# Designing a nanobody against a GIY-YIG domain protein

The target is a bacterial GIY-YIG domain-containing protein.

Target sequence: MTWYFYVVQTVKGALYAGITTNVRRRYHEHVTGSRKAAKFLRANPPSKLVFKCRIGSRSLALKVEYRFKRLPKRSKEAIIRTGVLHFDRKSGEIQQ

Starting nanobody, numbered sequentially along the chain: DVQLVESGGGLVQAGGSLGLSCAASGTISNVELVGWYRQAPGKQREMVATSRKGEPEKYADSAKGRFTISRDNAKNTVYLQMNSLKPEDTAVYYCNYLIERYSVLLEAYWGQGTQVTVSS

Here is the predicted structure of the unmutated complex.
């Protein structure tokens, strides 16, 4: 089962990063505010799905998510703007 | 972009009825889901009713039998008819359009909300 990394922008412009096996389903859950929706996105309505990227294993996707969340905002915005995420397939380290 | 304008909110006595409208304008194509949501003070946003092409309308348990979502695609407008209103229905009501722009990207548009107040 293939895991994806994705980023949602909220109405107020905040970024939310997550992983899932199905980005369309997960984004829909966030928008509708279902019990499965992230707590942050229930409080901060989603506006746009701004990035998605196929990763592979769940373990690697978790590492990539962790590393992305720790990036400076300008780096996050550059990845979103270019649509390109380069990462080490063992460590999940993001190559800028 | 898409702009949504809710209308029809107001003050109504318990047992009364109210009809909400949400007029959408702008680049409206490939609408995947429309819905009504509400948020009472101190509570999280909750789904009230949704409509998805090719599927039955869905309602929150608190709305079933009292509320009806409907659409006028020619006017790009979605409605929420609310009957047998209760004080517990007091909230700001928001409409939402979920629109597919490219095969892989989704955008959610929200109105600014319309206040519904149900007095006892």
């Amino acid at each position: 089962m293939t895991w994806y990394f994705y980023v949602v922008q909220t109405v107020k412009g905040a970024l939310y990063a997550g992983i899932t096996t199905n980005v369309r389903r997960r984004y829909h859950e966030h928008v509708t505010g279902s019990r499965k929706a992230a707590k942050f996105l229930r409080a901060n309505p989603p506006s746009k799905l701004v990035f998605k990227c196929r990763i592979g294993s769940r373990s690697l996707a978790l590492k990539v998510e962790y590393r992305f969340k720790r990036l400076p905002k300008r780096s996050k915005e550059a990845i979103i703007r270019t649509g390109v995420l380069h990462f080490d397939r063992k460590s999940g380290e993001i190559q800028q | 972009d898409v702009q949504l304008v809710e209308s029809g909110g107001g003050l109504v006595q318990a047992g009364g009825s109210l009809g909400l409208s949400c007029a959408a304008s702008g680049t409206i194509s490939n609408v995947e889901l429309v819905g009504w949501y509400r948020q009472a003070p101190g509570k999280q946003r909750e789904m009230v009713a949704t409509s998805r092409k090719g599927e039955p309308e869905k309602y929150a348990d608190s709305a079933k039998g009292r509320f009806t979502i409907s659409r006028d695609n020619a006017k790009n407008t979605v409605y929420l008819q609310m009957n047998s209103l209760k004080p517990e229905d007091t909230a700001v009501y928001y409409c939402n359009y979920l629109i597919e722009r490219y095969s892989v990207l989704l955008e959610a548009y929200w109105g600014q909300g319309t206040q519904v107040t149900v007095s006892s």

All structures and binding effects described here are computed predictions, not laboratory measurements.

## Round 1

The starting nanobody is our first template, the best design so far. What does L98I+L105S+L106V do in its CDR3 loop?

Result: Computed binding is about unchanged, and the template stays. Ile98 keeps target His28 but trades Tyr27 for Val31, while the small Ser105 only grazes target Leu49. Val106 gives up target Arg24 and a hydrogen bond to Tyr27 but gains packing against Leu49, so gains and losses may cancel.

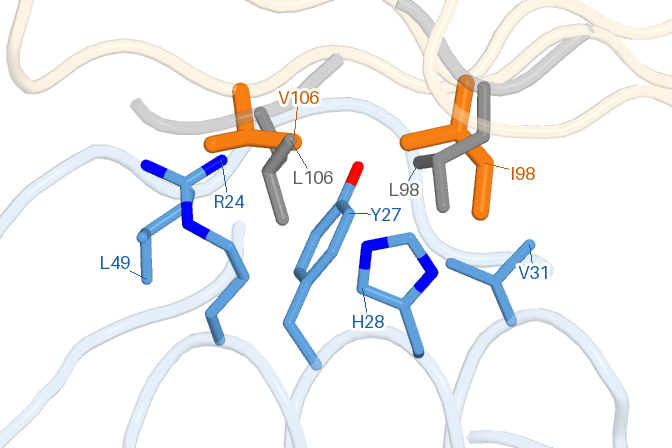
L106V and L98I, with old side chains gray, new ones orange, and target Arg24, Tyr27, His28, Val31 and Leu49 blue. These views use one predicted model apiece and draw its polar contacts as dashes; the text goes by what most predictions agree on, which may be fewer bonds.

## Round 2

What if E32D+R52E+E100S rearranges charges across all three binding loops?

Result: The design ranks far lower, with no reliable bound structure. In the template, Glu32 and Glu100 form salt bridges with target Arg24, while binder Arg52 sits near that positive charge and hydrogen-bonds to target His28. Shortening one acid and removing the other may cost more than reversing Arg52's charge could return.

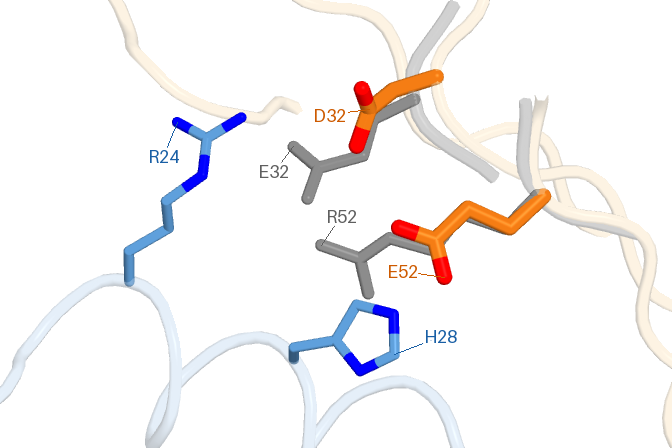
E32D and R52E, overlaid on the template's pose beside target Arg24 and His28.

## Round 3

How does the binder fare with three acidic substitutions, E32D+N96D+L105E?

Result: Computed binding goes down sharply, and the binder's placement is uncertain. Asp32 shortens a salt-bridge partner of target Arg24. The other substitutions put charges where Asn96 brushes target Val31 and Leu105 rests on target Leu49. These nonpolar neighbours probably suit acids poorly, though no single cause is isolated.

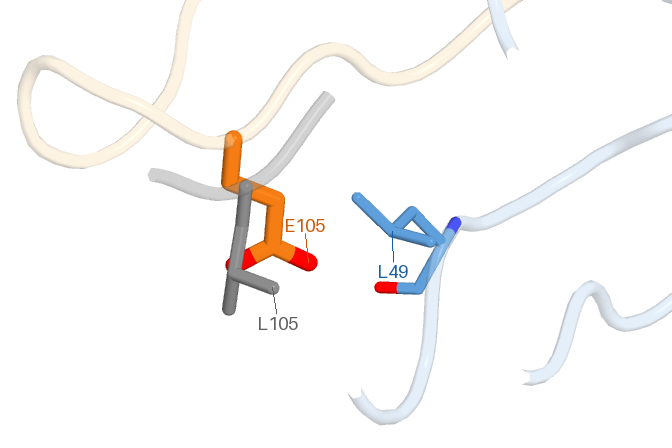
L105E, overlaid on the template's pose beside target Leu49.

## Round 4

What happens when L98M+S103M brings two methionines into CDR3?

Result: The predicted effect is strongly negative. The template's Leu98 lies against target Tyr27 and His28, whereas its Ser103 hardly reaches target Arg24. A longer, more flexible chain at 98 may fit that helix badly, but there is no dependable complex to inspect.

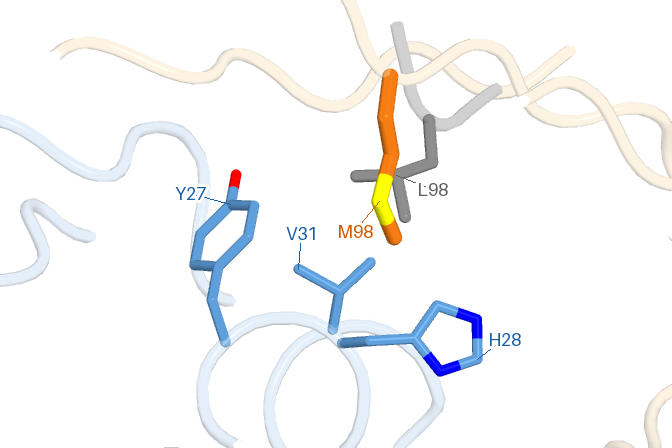
L98M with target Tyr27, His28 and Val31.

## Round 5

What does L106V do on its own?

Result: It ranks far lower and yields no trustworthy pose. Binder Leu106 covers target Arg24 and Tyr27 while its backbone bonds to Tyr27 and Leu49. Valine may be too short here, yet it is tolerated in round 1, which suggests that one or both accompanying substitutions compensate there.

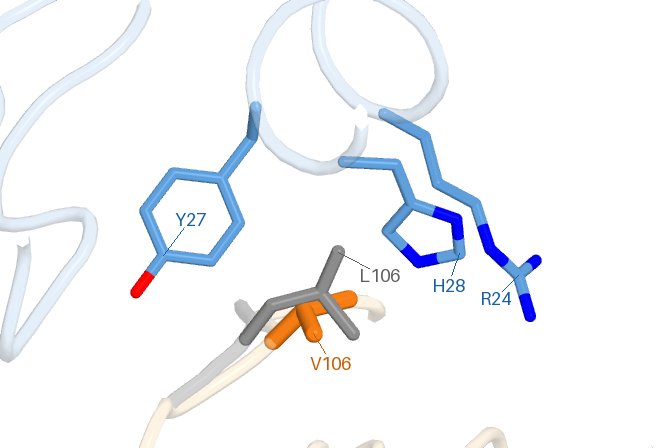
L106V with target Arg24, Tyr27 and His28.

## Round 6

Suppose A108I enlarges a small CDR3 side chain: what follows?

Result: Computed binding drops steeply, leaving no credible docking. Binder Ala108 touches target Val31, and its backbone hydrogen-bonds to Tyr27 and the backbone of Ser47. Such bonds need a close approach, which a bulky, branched isoleucine plausibly obstructs.

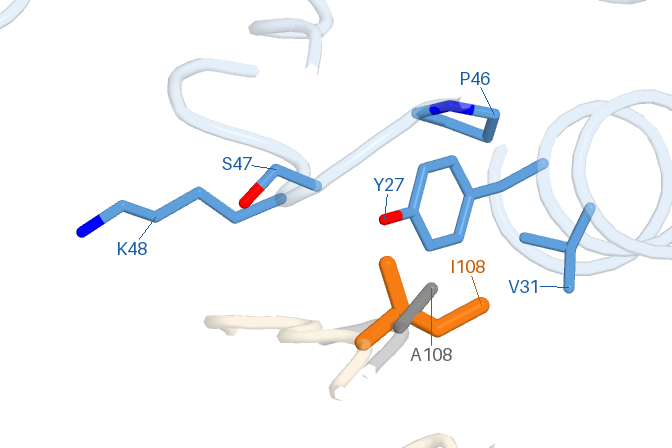
A108I among target Tyr27, Val31, Pro46, Ser47 and Lys48.

## Round 7

What comes of shortening a CDR3 leucine with L98V?

Result: The design ranks far higher and becomes the template. Val98 retains target Tyr27 and His28 and adds Val31, which binder Ala108 releases. Target His28 also gains a hydrogen bond from binder Glu32 and packing from binder Arg52. A compact hydrophobic side chain seems to let the loops settle better against the helix.

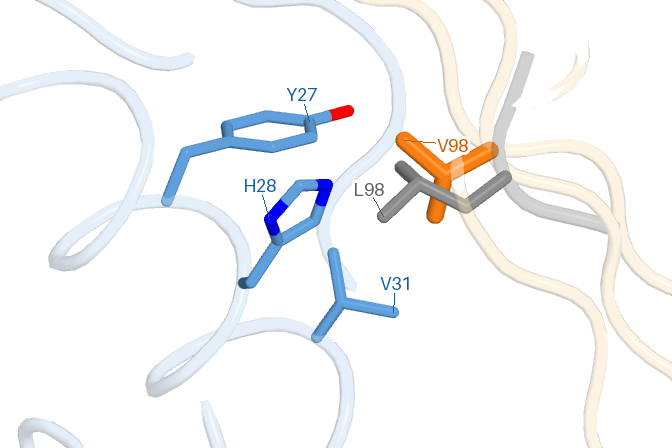
L98V with target Tyr27, His28 and Val31.

## Round 8

With Val98 in place, how does L33M+V104G compare?

Result: Computed binding goes up, and both substitutions carry forward. In CDR1, Met33 keeps leucine's contact with target His28 and extends to Thr32. Gly104 largely lets go of target Lys52, which binder Leu105 picks up. Methionine's reach, glycine's backbone freedom or both could be responsible.

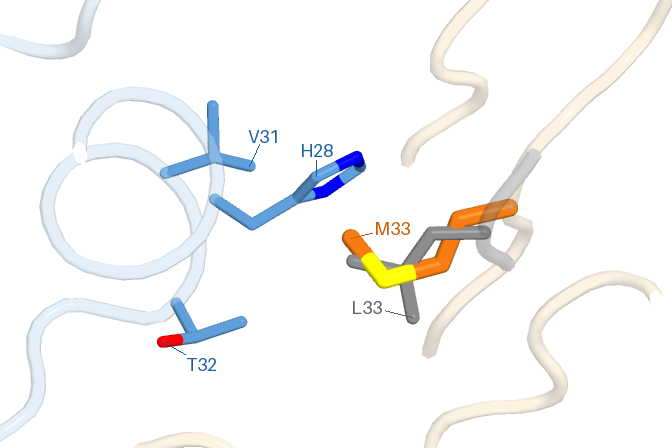
L33M with target His28, Val31 and Thr32.

## Round 9

What does a large aromatic ring, introduced by L106W, change?

Result: The predicted effect is roughly neutral, so Leu106 stays. Tryptophan preserves leucine's contacts and adds packing against target Val23, His28 and Leu49. However, binder Glu100 loses its salt bridge to target Arg24, and binder Glu32 its packing against His28. The extra surface apparently comes at its neighbours' expense.

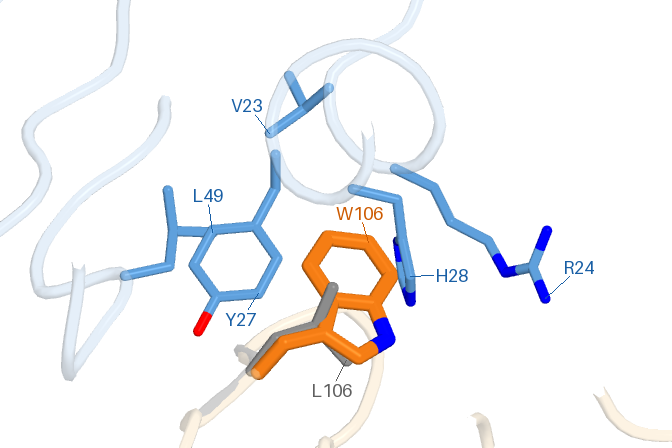
L106W among target Val23, Arg24, Tyr27, His28 and Leu49.

## Round 10

And what about a different aromatic, L106Y?

Result: This variant ranks far lower, without a reliable pose to compare with Leu106's fit against target Arg24 and Tyr27. Size alone cannot explain it, since tryptophan is tolerated. Tyrosine's shape or an unpaired hydroxyl might matter, but that is conjecture.

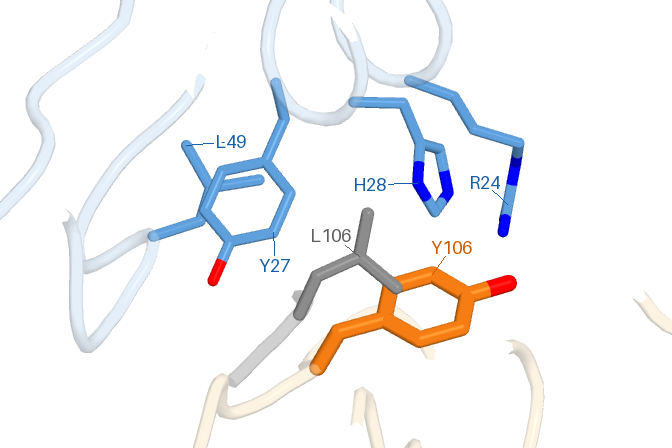
L106Y, overlaid on the template's pose near target Arg24, Tyr27, His28 and Leu49.

## Round 11

What if M33Q+E107L makes one position more polar and another hydrophobic?

Result: The predicted effect is strongly negative, despite new framework contacts from binder Tyr37 and Met47. Gln33 holds target His28 but loses Thr32. Leu107 still lies against target Lys48, though without glutamate's complementary charge. Either loss could contribute.

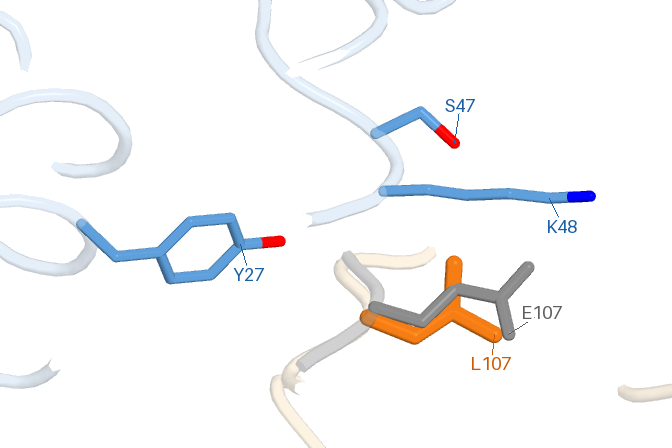
E107L with target Tyr27, Ser47 and Lys48.

## Round 12

How does moving a side-chain branch, with L106I, play out?

Result: Computed binding goes down. Ile106 keeps target Arg24, Tyr27 and the backbone bond to Leu49, and even adds packing there. Elsewhere, binder Gln44 loses its hydrogen bond to target Arg42, and binder Leu105 leaves target Lys52. Branching nearer the backbone may shift how the loop sits.

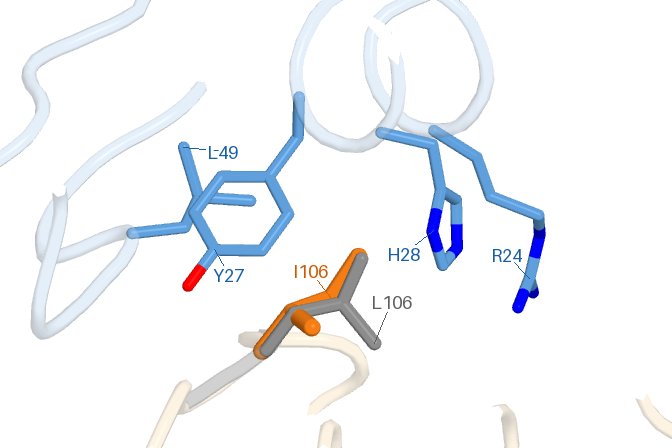
L106I with target Arg24, Tyr27, His28 and Leu49.

## Round 13

What happens when E107D shortens a CDR3 acid?

Result: The ranking holds about level, and the template is unchanged. Glu107 rests against target Lys48, whereas Asp107 only skims it and its neighbours; binder Leu105 gains target Phe51. Read alongside round 11, this hints that charge matters more than packing at 107.

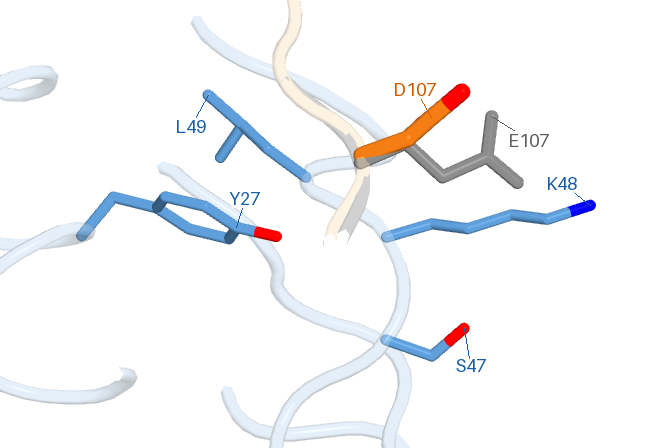
E107D with target Tyr27, Ser47, Lys48 and Leu49.

## Round 14

What do two valines, N96V+A108V, do near the ends of CDR3?

Result: The design ranks far lower and cannot be placed with confidence. Binder Asn96 has little contact with target Val31, but Ala108 sits tight against target Ser47, backbone bonded to backbone. Crowding at 108 would agree with round 6, although N96V may contribute.

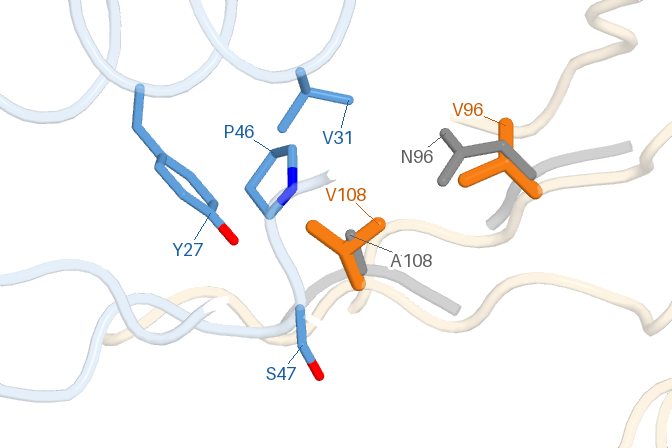
A108V and N96V with target Tyr27, Val31, Pro46 and Ser47.

## Round 15

Where does R52K+S103Q+L105F, spanning CDR2 and CDR3, leave the design?

Result: It ranks higher and takes over as the template. Binder Lys52 leans on target His28 as arginine does. Gln103 makes a backbone hydrogen bond to the target's own Lys52, where serine has no steady partner. Phe105 keeps target Leu49 and Lys52 and adds Phe51, although binder Gln44 loses its bond to target Arg42. Fuller coverage of the target strand may explain the gain, but the credit belongs to the set.

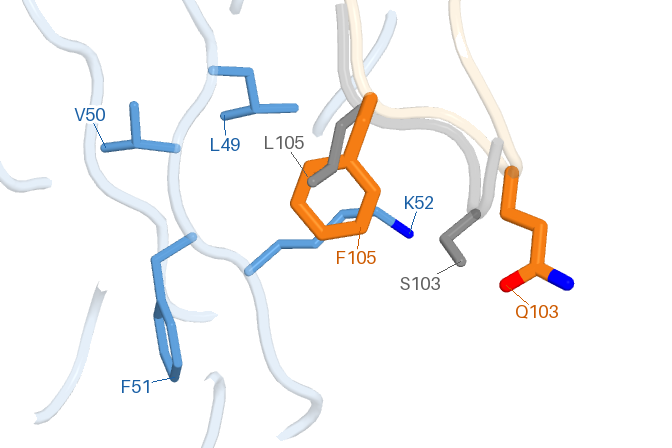
L105F and S103Q along target Leu49, Val50, Phe51 and Lys52.

## Round 16

What follows when K52S+E100W+E107Y replaces three charged binder residues?

Result: The predicted effect is negative. Ser52 no longer holds target His28, and binder Val98 loses it too. Trp100 touches target Arg24 without the salt bridge, and Tyr107 meets target Lys48 without a negative charge. The backbone bond to target Lys52 moves from binder Gln103 to Gly104. Aromatic packing may be a poor exchange for charge pairing here.

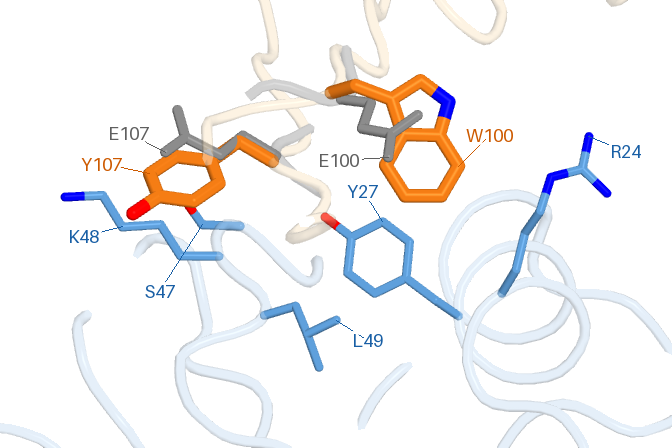
E107Y and E100W with target Arg24, Tyr27, Ser47, Lys48 and Leu49.

## Round 17

How does the template respond to K52N+N96E+F105L?

Result: Computed binding falls a long way, with no convincing complex. The substitutions shorten the binder side chains facing target His28 and Phe51 and put an acid near target Val31. Since Leu105 serves in earlier templates, suspicion falls more on Asn52 or Glu96, the latter echoing the acid in round 3.

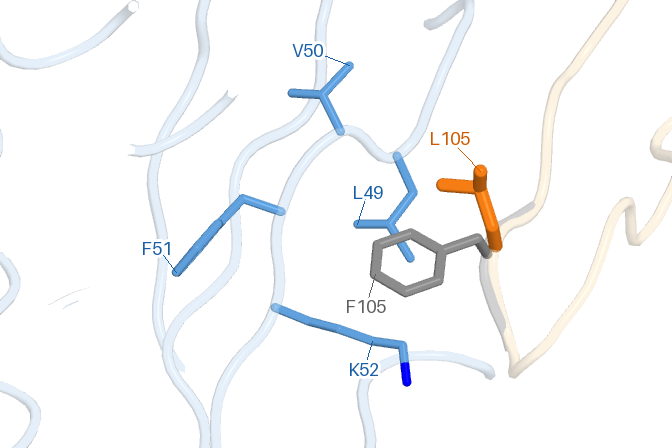
F105L, overlaid on the template's pose along target Leu49, Val50, Phe51 and Lys52.

## Round 18

What is the effect of stiffening CDR3 with G104P?

Result: The variant ranks lower. Pro104 presses on target Lys52, which glycine only brushes, and binder Gln44 regains target Arg42. But binder Gln103 and Phe105 both lose their hold on that lysine. Proline's restricted backbone probably pulls its neighbours out of position.

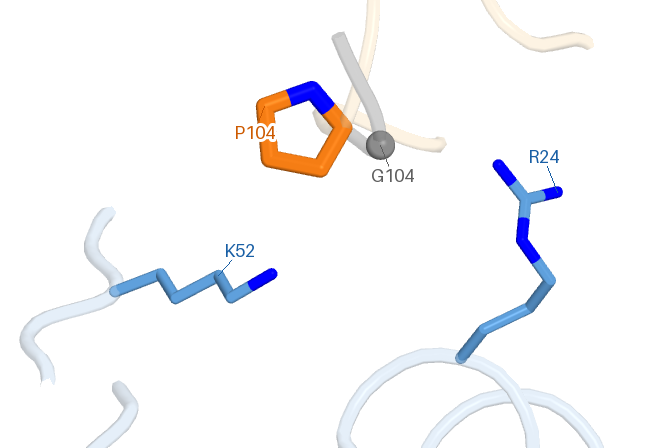
G104P with target Arg24 and Lys52.

## Round 19

What do the hydrophobic substitutions V98W+E107V bring?

Result: Computed binding goes far down, and no dependable pose emerges. Tryptophan probably overfills the space Val98 occupies against target Tyr27, His28 and Val31. Val107 also removes the acid beside target Lys48, so the two effects cannot be separated.

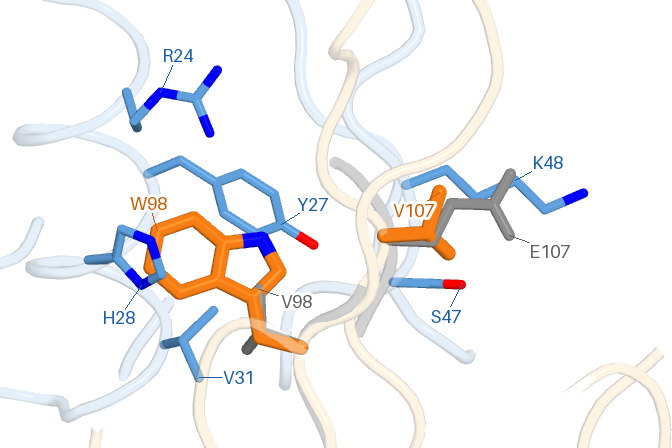
V98W and E107V with target Arg24, Tyr27, His28, Val31, Ser47 and Lys48.

## What the target wants from a binder

The best design is the template from round 15, carrying L33M+R52K+L98V+S103Q+V104G+L105F. It ranks far higher than the start, and its interface is predicted with confidence.

Final sequence: DVQLVESGGGLVQAGGSLGLSCAASGTISNVEMVGWYRQAPGKQREMVATSKKGEPEKYADSAKGRFTISRDNAKNTVYLQMNSLKPEDTAVYYCNYVIERYQGFLEAYWGQGTQVTVSS

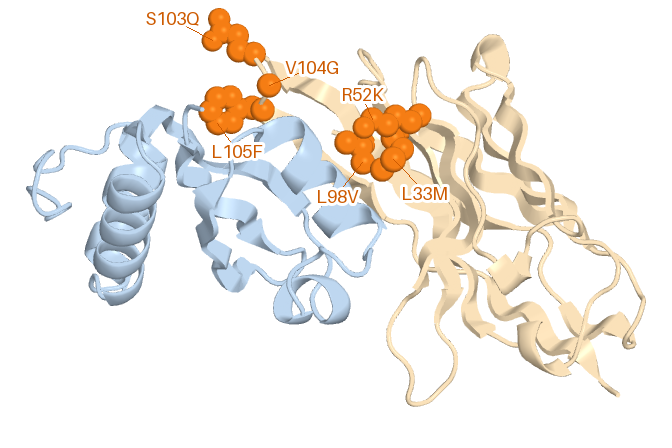
The whole final complex, with the target pale blue, the binder pale orange and side chains that differ from the start as orange spheres.

Against the target helix bearing Tyr27, His28 and Val31, the predictions favor hydrophobic side chains that fit closely. Compact valine at binder position 98 is the only gain traced to a single substitution. Leucine suits 106, with tryptophan about equal. Binder Met33 and Lys52 cover target His28, while framework Tyr37 meets target Thr32 and framework Trp110 meets target Val31 and Pro45.

Along the target strand from Ser47 to Lys52, they favor close backbone pairing through binder positions 106 and 108, with a small alanine at 108. Glycine is preferred to proline at 104, between Gln103 and an aromatic Phe105 that spreads across the strand. They also favor keeping acids opposite the target's positive charges: Glu32 and Glu100 for Arg24, and glutamate or aspartate at 107 for Lys48.

The predictions argue against branched bulk at 108 and against tyrosine, isoleucine or an unaccompanied valine at 106. On the less direct evidence of combined substitutions, they also discourage long or large side chains at 98, acids at 96 or 105, and giving up charge pairs for more hydrophobic surface.